Side-chain edits to a minibinder against a four helix bundle protein

The target is a four helix bundle protein from a Deltaproteobacteria bacterium.

Target sequence: MTMLVAYTVALDLIRSLRPVVEQLKTYDANIADQVTRAATSITLNIGEGSRRGGKDPKRFYRMAQGSAGEIRAAIDTADAWGWKVETTEARRLLDRELALLYGLCC

Starting binder sequence: SEYDEFKKEVVSIKKELLEANGIDLKKDPSAFDKKHFSDFSAKELIKAFLKLKKKGFTDLAISFLENQADMAIMDGDDKFLKSVNEVMKVLRQ

Predicted complex (target, then binder):
Amino acid sequence: MTMLVAYTVALDLIRSLRPVVEQLKTYDANIADQVTRAATSITLNIGEGSRRGGKDPKRFYRMAQGSAGEIRAAIDTADAWGWKVETTEARRLLDRELALLYGLCC
Amino acid sequence: SEYDEFKKEVVSIKKELLEANGIDLKKDPSAFDKKHFSDFSAKELIKAFLKLKKKGFTDLAISFLENQADMAIMDGDDKFLKSVNEVMKVLRQ
């Protein structure tokens, strides 16, 4: 079964977020938990939207977009607090994931 | 972010495509959401997406189009799939 590119990149994004989550935990465990849950939600919603016979796949892809937006908001919040979190790769992959999801919904 | 700027440019080229095809978005603003890139010719799409390349958005445009192609496959839209693949080929040059 062919996996959607958005699914594959979401897994890469999760891998890039591992060190981000560890760094966020040193500042605010709640934001770190939010990032973990949002990243997990991306893959689960892409999987649900791509199920055989799905009648409303775009609903799930829009939910994945929302979760990706939550991660960006969390990273932006960490920057606004002045926290030292290395997010360069995660932000690059997040931009790519958002473009992919936009292509699924548009 | 780079994605935010990319999204603005995608919105812009879609508006240009709609207006070039006789759709007046002032009279029918809902047309933006009802029409899709599959409604335009490969030639029109190439011209439009080359604008994104010229502005430095090649990688994000290819990512967007990769999942447009995935949707075309799922929808059985062979014509649009061929158009999307042609656009991506041009962008990769």

All structures and binding outcomes described here come from computation, not measurement.

The starting binder is the reference for the first design, Q68D. The binder's Gln68, in helix 4, hydrogen bonds to the backbone of the target's Gly103 and Cys106 and rests against Gly103. The edit is expected to hurt. Asp68 only grazes Gly103 and makes neither bond, probably because it is shorter and has no side-chain hydrogen bond donor. The binder's Asn67 gains a bond to the backbone of target Leu100, evidently without compensating.

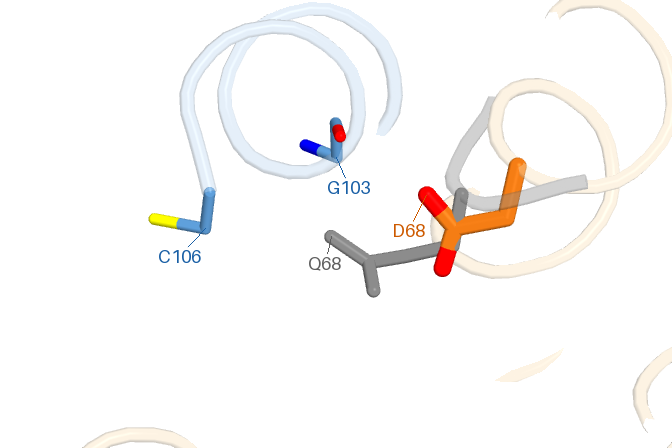
Q68D beside target Gly103 and Cys106, with the old side chain in gray, the new one in orange and the target's residues in blue. In every panel, a dashed line is a polar contact in that particular model; the text counts only contacts that most of the models share.

E66Q neutralizes the binder's Glu66, a helix 4 residue that lies against the target's Val5 and forms a salt bridge with its Arg96. This design is predicted to bind more weakly. Gln66 still meets Val5, but the salt bridge is gone, and the binder's Asn67 moves its hydrogen bond from the backbone of target Ala6 to that of Leu100. Since the two side chains are similar in shape, the lost charge is the likely cause.

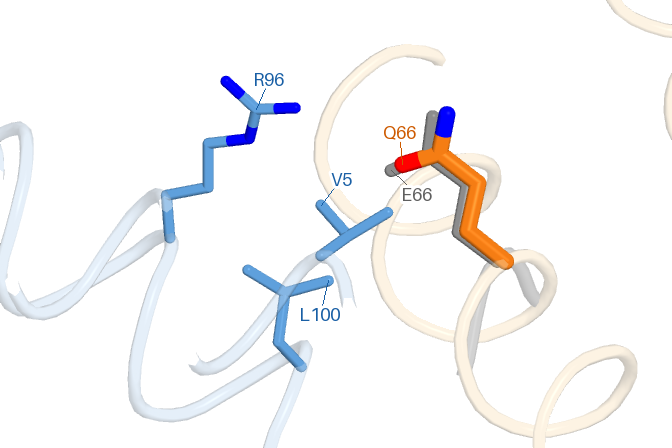
E66Q with target Val5, Arg96 and Leu100.

Y3E/L60I/F64H changes three hydrophobic contacts. The binder's Tyr3, in helix 1, lies against the target's Asp95, Leu98, Ala99 and Tyr102. In helix 4, Leu60 meets target Asp95 and Ala99, while Phe64 covers Tyr102, Gly103 and Cys106. The result is expected to be a much weaker binder, and it has no reliable modelled placement. Making two aromatic positions more polar, one with a negative charge near Asp95, plausibly disrupts this patch, though no single edit can be blamed.

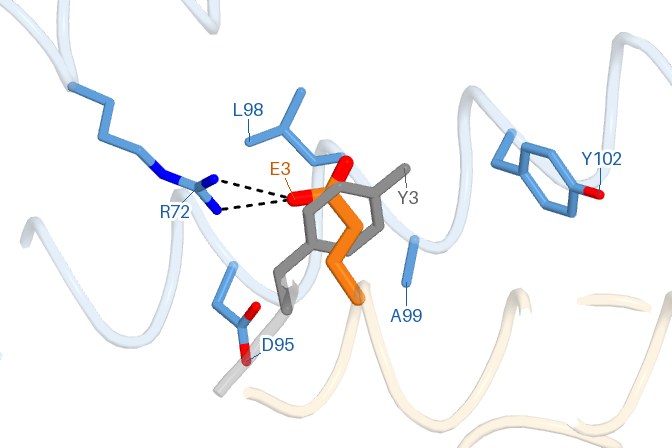
Y3E with target Arg72, Asp95, Leu98, Ala99 and Tyr102.

F64W alone enlarges the binder ring that covers the target's Tyr102, Gly103 and Cys106. It is expected to hurt badly. The complex cannot be modelled with confidence, so the new contacts are unknown. Glycine lets a ring approach the target helix closely, and a space that fits phenylalanine may be too tight for an indole.

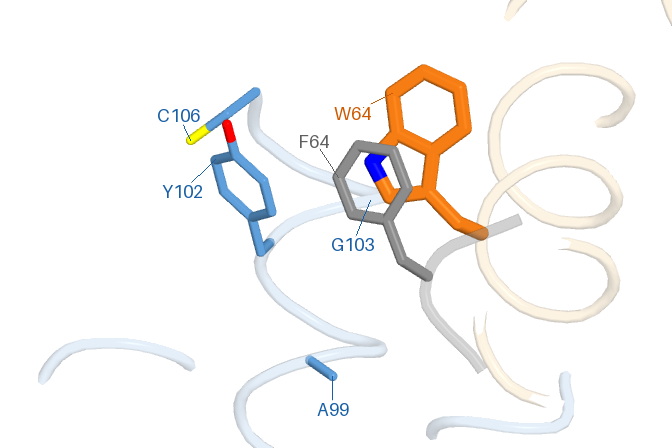
F64W with target Ala99, Tyr102, Gly103 and Cys106.

In E2R/S63T/M74F, the binder's Glu2 in helix 1 starts close to the like charge of target Asp95. Ser63, in helix 4, hydrogen bonds to the target's Arg96 and contacts its Leu100, and Met74 in the same helix brushes target Leu4 and Tyr61. The design is predicted to bind far more weakly, and its position on the target is uncertain. A branched threonine or a rigid phenylalanine could crowd the interface, but the three effects cannot be separated.

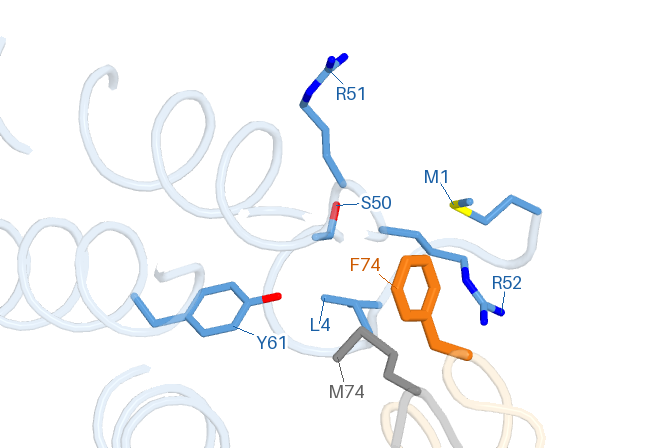
M74F with target residues including Leu4, Arg51 and Tyr61.

D70E/M71R/M74F alters the later turns of binder helix 4, where Asp70 rests on the target's Leu4, Met71 rests on its Leu104, and Met74 lightly meets Leu4 and Tyr61. A much weaker binder is expected, with no dependable model of the complex. Arginine may be a poor substitute for methionine against a leucine, although either accompanying edit could also be responsible.

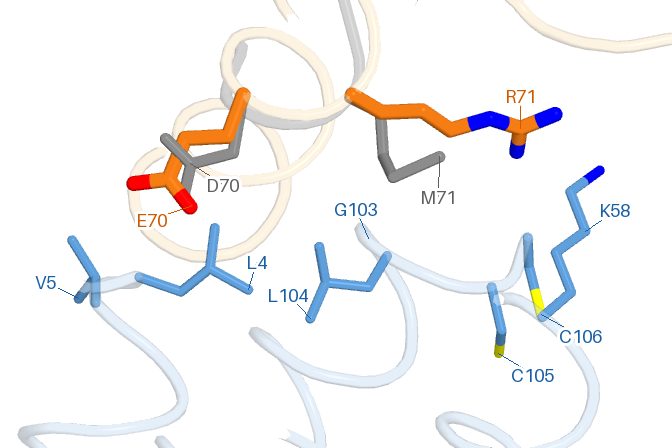
M71R and D70E with target residues including Leu4, Val5, Lys58 and Leu104.

S63K puts a long, positive side chain in place of the binder serine that bonds to target Arg96 and touches Leu100. The edit is expected to hurt severely, and no trustworthy binding arrangement emerges. Lysine probably cannot reproduce the serine's compact hydrogen bond, and it would bring a like charge toward the arginine.

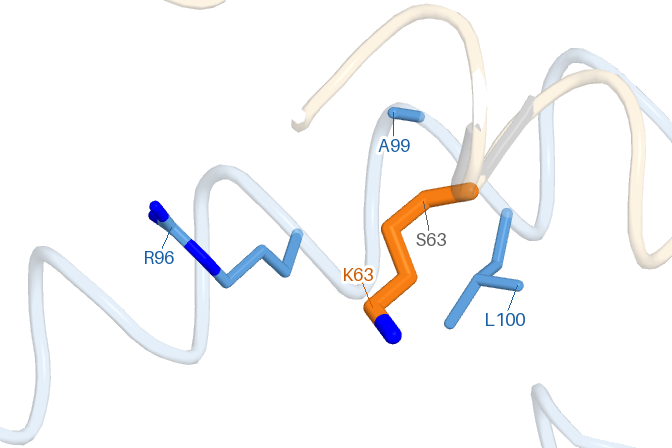
S63K with target Arg96, Ala99 and Leu100.

Y3F/V11I/F80K removes the hydroxyl from the binder's Tyr3, which lies on target Asp95, Leu98, Ala99 and Tyr102. It also enlarges Val11, a helix 1 residue that skims target Tyr102, and replaces Phe80 in helix 5, which has no lasting contact with the target. This design is predicted to bind more tightly and becomes the reference.

All three positions keep the same relationship to the target. Elsewhere in the binder, His36 in a loop gains contact with target Cys106, while Phe6 draws back from Ala99 and Asn67 from Gly103. A subtle reseating of the binder is possible, but the contacts do not clearly explain the gain or assign it to one edit.

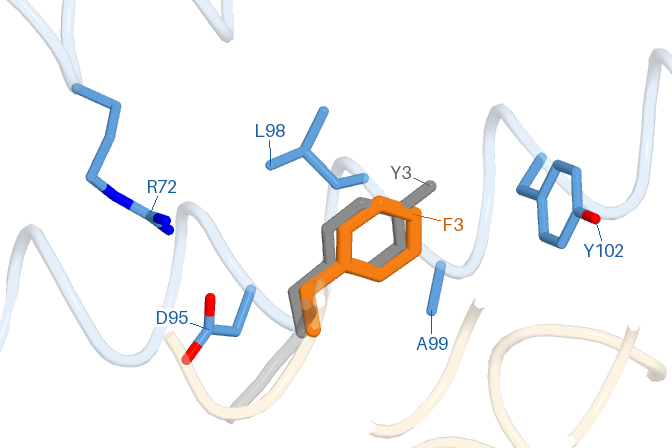
Y3F with target Arg72, Asp95, Leu98, Ala99 and Tyr102.

S63W brings a large aromatic group to the position where the binder's serine bonds to target Arg96 and touches Leu100. It is expected to give a weaker binder than the new reference. Trp63 lies against Arg96 but makes neither the hydrogen bond nor the Leu100 contact. The binder's Phe3 also loses target Asp95, and its Leu60 loses Ala99, which suggests that the ring props the surfaces apart. Its contact with the arginine may explain why the predicted loss is smaller than with lysine.

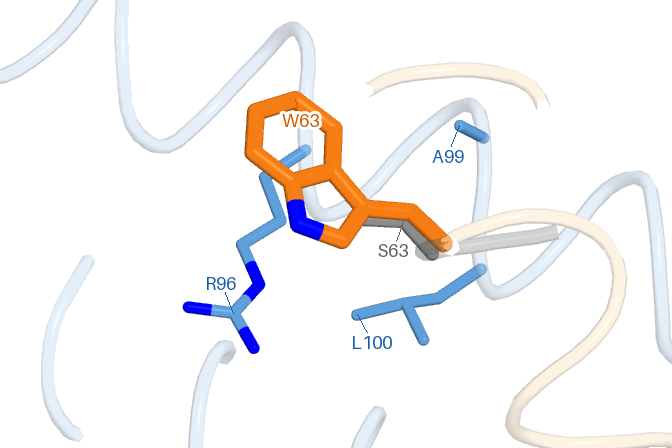
S63W with target Arg96, Ala99 and Leu100.

With E66F, a hydrophobic ring replaces the binder glutamate that pairs with target Arg96. The design is predicted to bind much more weakly. Phe66 settles against the target's Val5, and the binder's Asn67 again trades the backbone of target Ala6 for that of Leu100. The nonpolar contact apparently cannot make up for the salt bridge, and the ring's bulk may add to the cost.

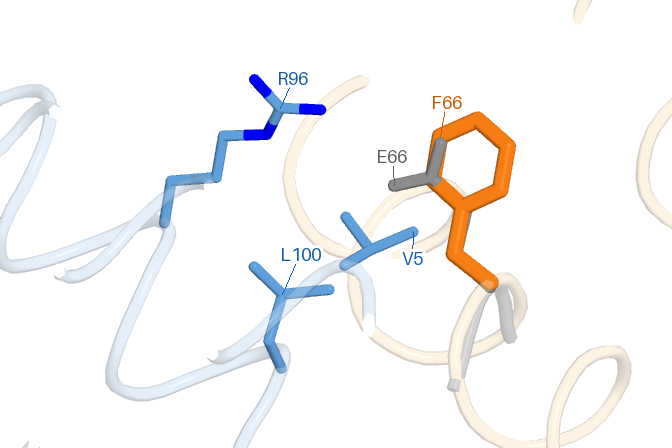
E66F with target Val5, Arg96 and Leu100.

E66K reverses the charge of that same binder glutamate opposite target Arg96. This is expected to hurt greatly. Lys66 sits close to the arginine, so an attraction probably turns into a repulsion. Around it, the binder's Leu60 loses target Asp95, its Asn67 gains a bond to the Leu100 backbone, and its Met71 reaches Tyr61. These new contacts do not appear to offset the mismatch.

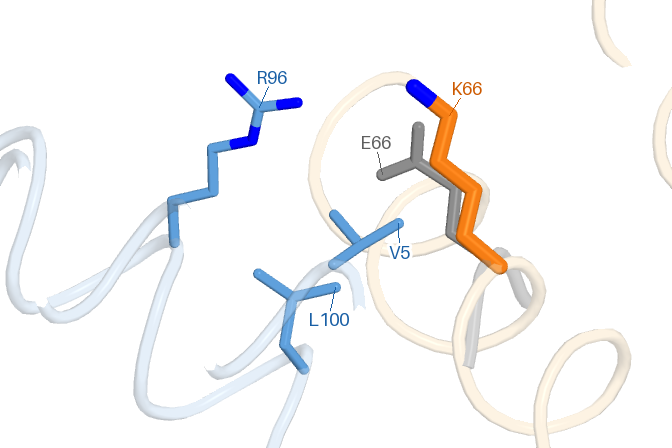
E66K with target Val5, Arg96 and Leu100.

F3T/F6H/E66Q replaces the binder's Phe3, which covers target Asp95, Leu98, Ala99 and Tyr102, together with Phe6 in helix 1, which just reaches Ala99, and Glu66, the partner of Arg96. The combination is expected to be a far weaker binder, and the model cannot place it reliably. E66Q was already unfavorable alone, and losing two phenylalanines probably strips hydrophobic support from helix 1 as well.

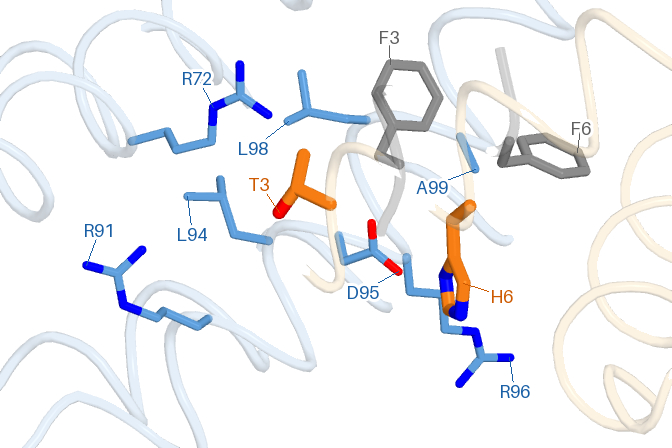
F3T and F6H with target residues including Asp95, Arg96, Leu98 and Ala99.

E2R, now made alone, reverses the charge of the binder's Glu2 beside the target's negative Asp95. The edit is expected to help, and this design becomes the reference. Arg2 makes only glancing contact with Asp95 and forms no salt bridge, so relief of repulsion is the likely benefit. The result also suggests that the loss with E2R/S63T/M74F came from one or both of the other edits.

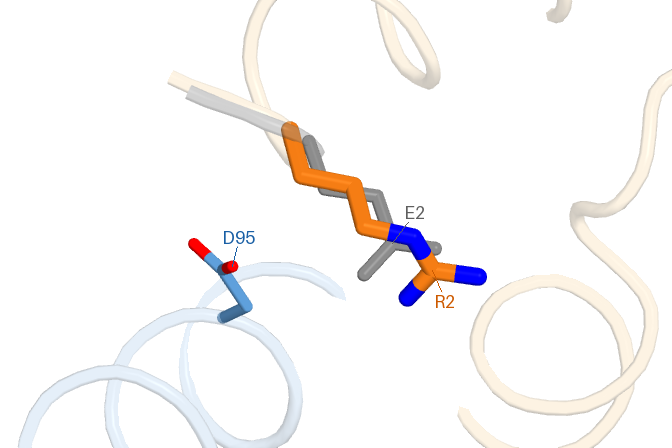
E2R beside target Asp95.

I73V trims a methyl group from the binder's Ile73, a helix 4 residue with no persistent target contact. The design is predicted to bind about as tightly as the reference, and the edit is not kept. Val73 likewise stays clear of the target, so this small change probably has little to act on.

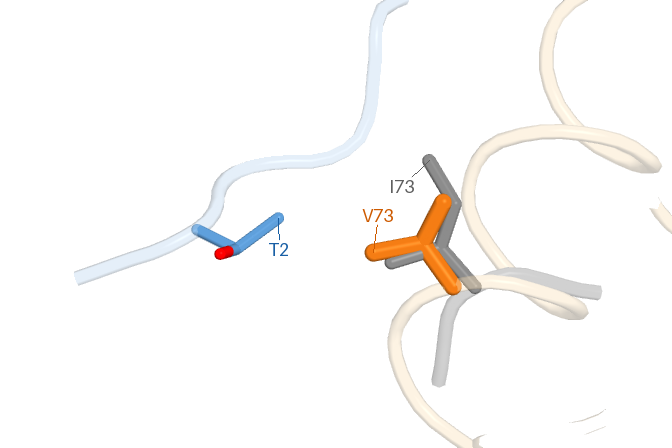
I73V with target Thr2.

R2Y exchanges the binder's arginine, in light contact with target Asp95, for an uncharged aromatic residue. It is expected neither to help nor to hurt, and the reference keeps Arg2. Tyr2 lies more fully against Asp95. That a neutral residue does as well as a positive one supports the idea that removing the glutamate is what matters here.

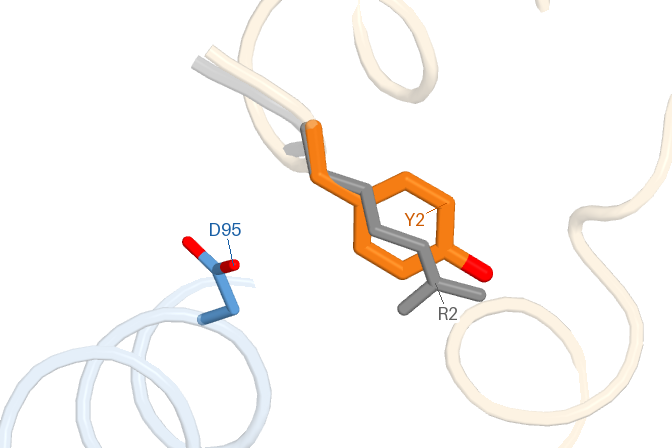
R2Y beside target Asp95.

S63E offers the target's Arg96 a negative charge in place of the binder serine that bonds to it and contacts Leu100. A much weaker binder is expected, and the complex has no convincing model. Although the charges are complementary, glutamate may be too long for the site, and it would lie a helical turn from the binder's own Glu66. With both charges and a bulky ring all disfavored, the site seems to suit serine's small hydroxyl specifically.

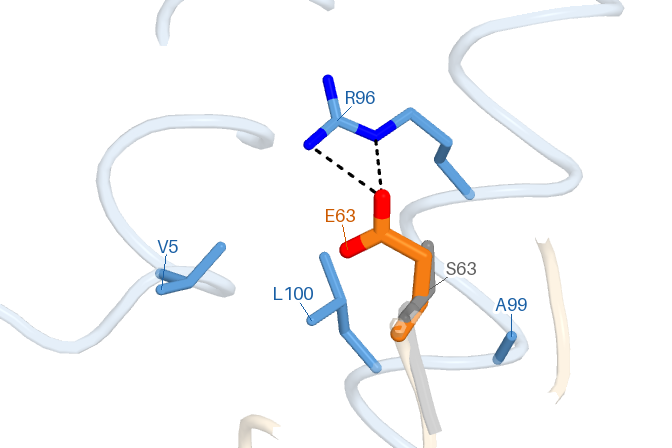
S63E with target Val5, Arg96, Ala99 and Leu100.

N67S shortens the binder's Asn67, in helix 4, which hydrogen bonds to the backbone of target Ala6 and touches Leu104. This design is predicted to bind more tightly and takes over as the reference. Ser67 bonds to the backbone of target Leu100 instead and fits against Leu100, Gly103 and Leu104, while the binder's Gln68 gains a bond to the Cys106 backbone. The smaller residue probably lets the helices sit closer. The Leu100 bond alone is unlikely to be the reason, since Asn67 also made it in several designs predicted to be weaker.

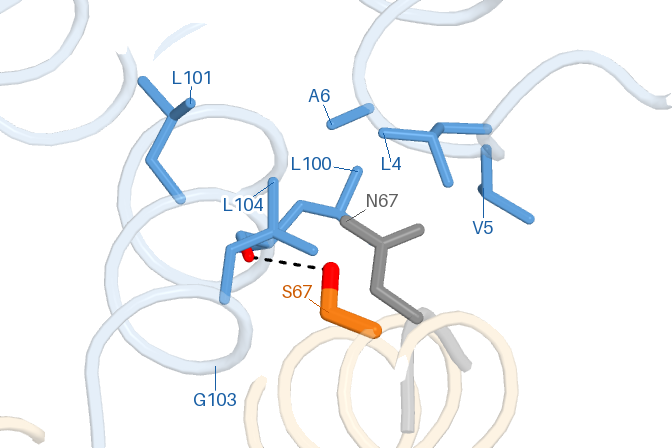
N67S with target residues including Ala6, Leu100, Gly103 and Leu104.

F3Y/E66S/Q68R restores the hydroxyl to the binder's Phe3, which now rests on target Leu98, Ala99 and Tyr102. It also replaces Glu66, which contacts target Val5 and pairs with Arg96, and Gln68, which bonds to the backbone of Gly103 and Cys106. The design is predicted to bind about as tightly as the reference, which stays unchanged.

Ser66 has no salt bridge and only skims target Val5 and Leu100. Arg68, however, keeps both backbone bonds and adds close contact with Gly103 and Cys106, while Tyr3 adds contact with target Asp95 and a backbone hydrogen bond to it. The binder's Phe6 regains target Ala99, and its His36 loses a bond to the Cys106 backbone. Gains and losses may cancel, so none of these edits is shown to be neutral alone.

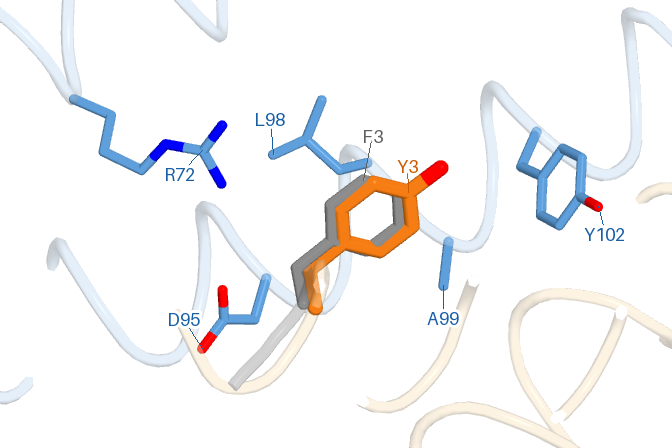
F3Y with target Arg72, Asp95, Leu98, Ala99 and Tyr102.

F64A/S67I/M74L changes three residues along binder helix 4. Phe64 covers the target's Tyr102, Gly103 and Cys106, Ser67 bonds to the Leu100 backbone while touching Leu100, Gly103 and Leu104, and Met74 now rests on Leu4. Together the edits are expected to hurt badly, and they are not kept.

Ala64 barely reaches target Ala99 and Gly103, and Leu74 only brushes Leu4. Ile67 extends its contacts to target Leu4 and Val5 but cannot make the serine's hydrogen bond. The binder's Glu66 also loses target Val5, and its Gln68 loses the bond to Cys106. A gap left by the ring and crowding from isoleucine could both contribute.

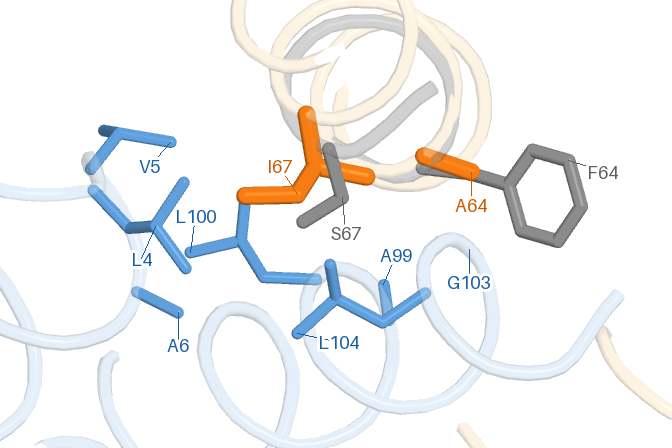
S67I and F64A with target residues including Leu4, Val5, Leu100, Gly103 and Leu104.

The best design overall is the reference reached with N67S, which carries E2R/Y3F/V11I/N67S/F80K. It is predicted to bind much more tightly than the starting binder, and its interface is modelled with confidence.

Final binder sequence: SRFDEFKKEVISIKKELLEANGIDLKKDPSAFDKKHFSDFSAKELIKAFLKLKKKGFTDLAISFLESQADMAIMDGDDKKLKSVNEVMKVLRQ

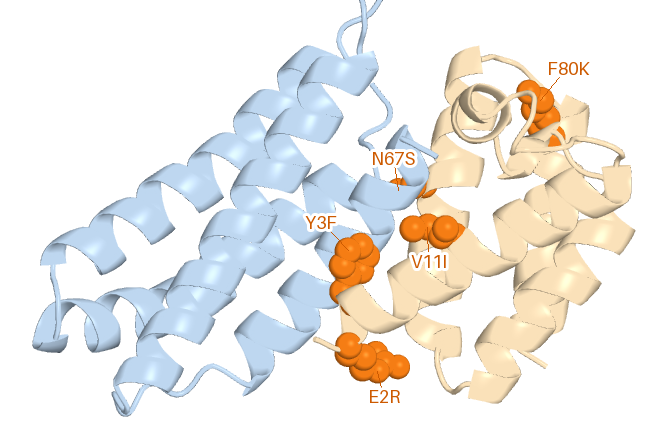
The whole final complex, with the target in pale blue, the binder in pale orange and the side chains that differ from the start as orange spheres.

The predictions favor a binder that fits closely along the target's helix from Asp95 to Cys105 and reaches Cys106 just beyond it. The patch around target Leu98, Ala99, Tyr102 and Gly103 is best served by phenylalanine or tyrosine at binder position 3 and phenylalanine at 64, supported by Lys7, Val10 and Leu60. Serines are favored at binder positions 63 and 67, where small hydroxyls can bond to target Arg96 and the Leu100 backbone. Position 68 appears to need a long hydrogen bond donor, such as glutamine or possibly arginine, for the backbone of target Gly103 and Cys106.

Around this core, the predictions favor glutamate at binder position 66 opposite target Arg96, although serine is tolerated there in one combination, and a positive or neutral residue at position 2 beside target Asp95. The best design also keeps Ser1 and Asp4 against target Arg72, and Asp70, Met71 and Met74 against target Leu4 and Leu104, though none of these is tested alone. The predictions disfavor like charges near target Asp95 or Arg96 and, in the binder, larger residues at 63, tryptophan at 64, phenylalanine at 66, aspartate at 68, and combinations that remove the aromatic contacts at 3 or 64.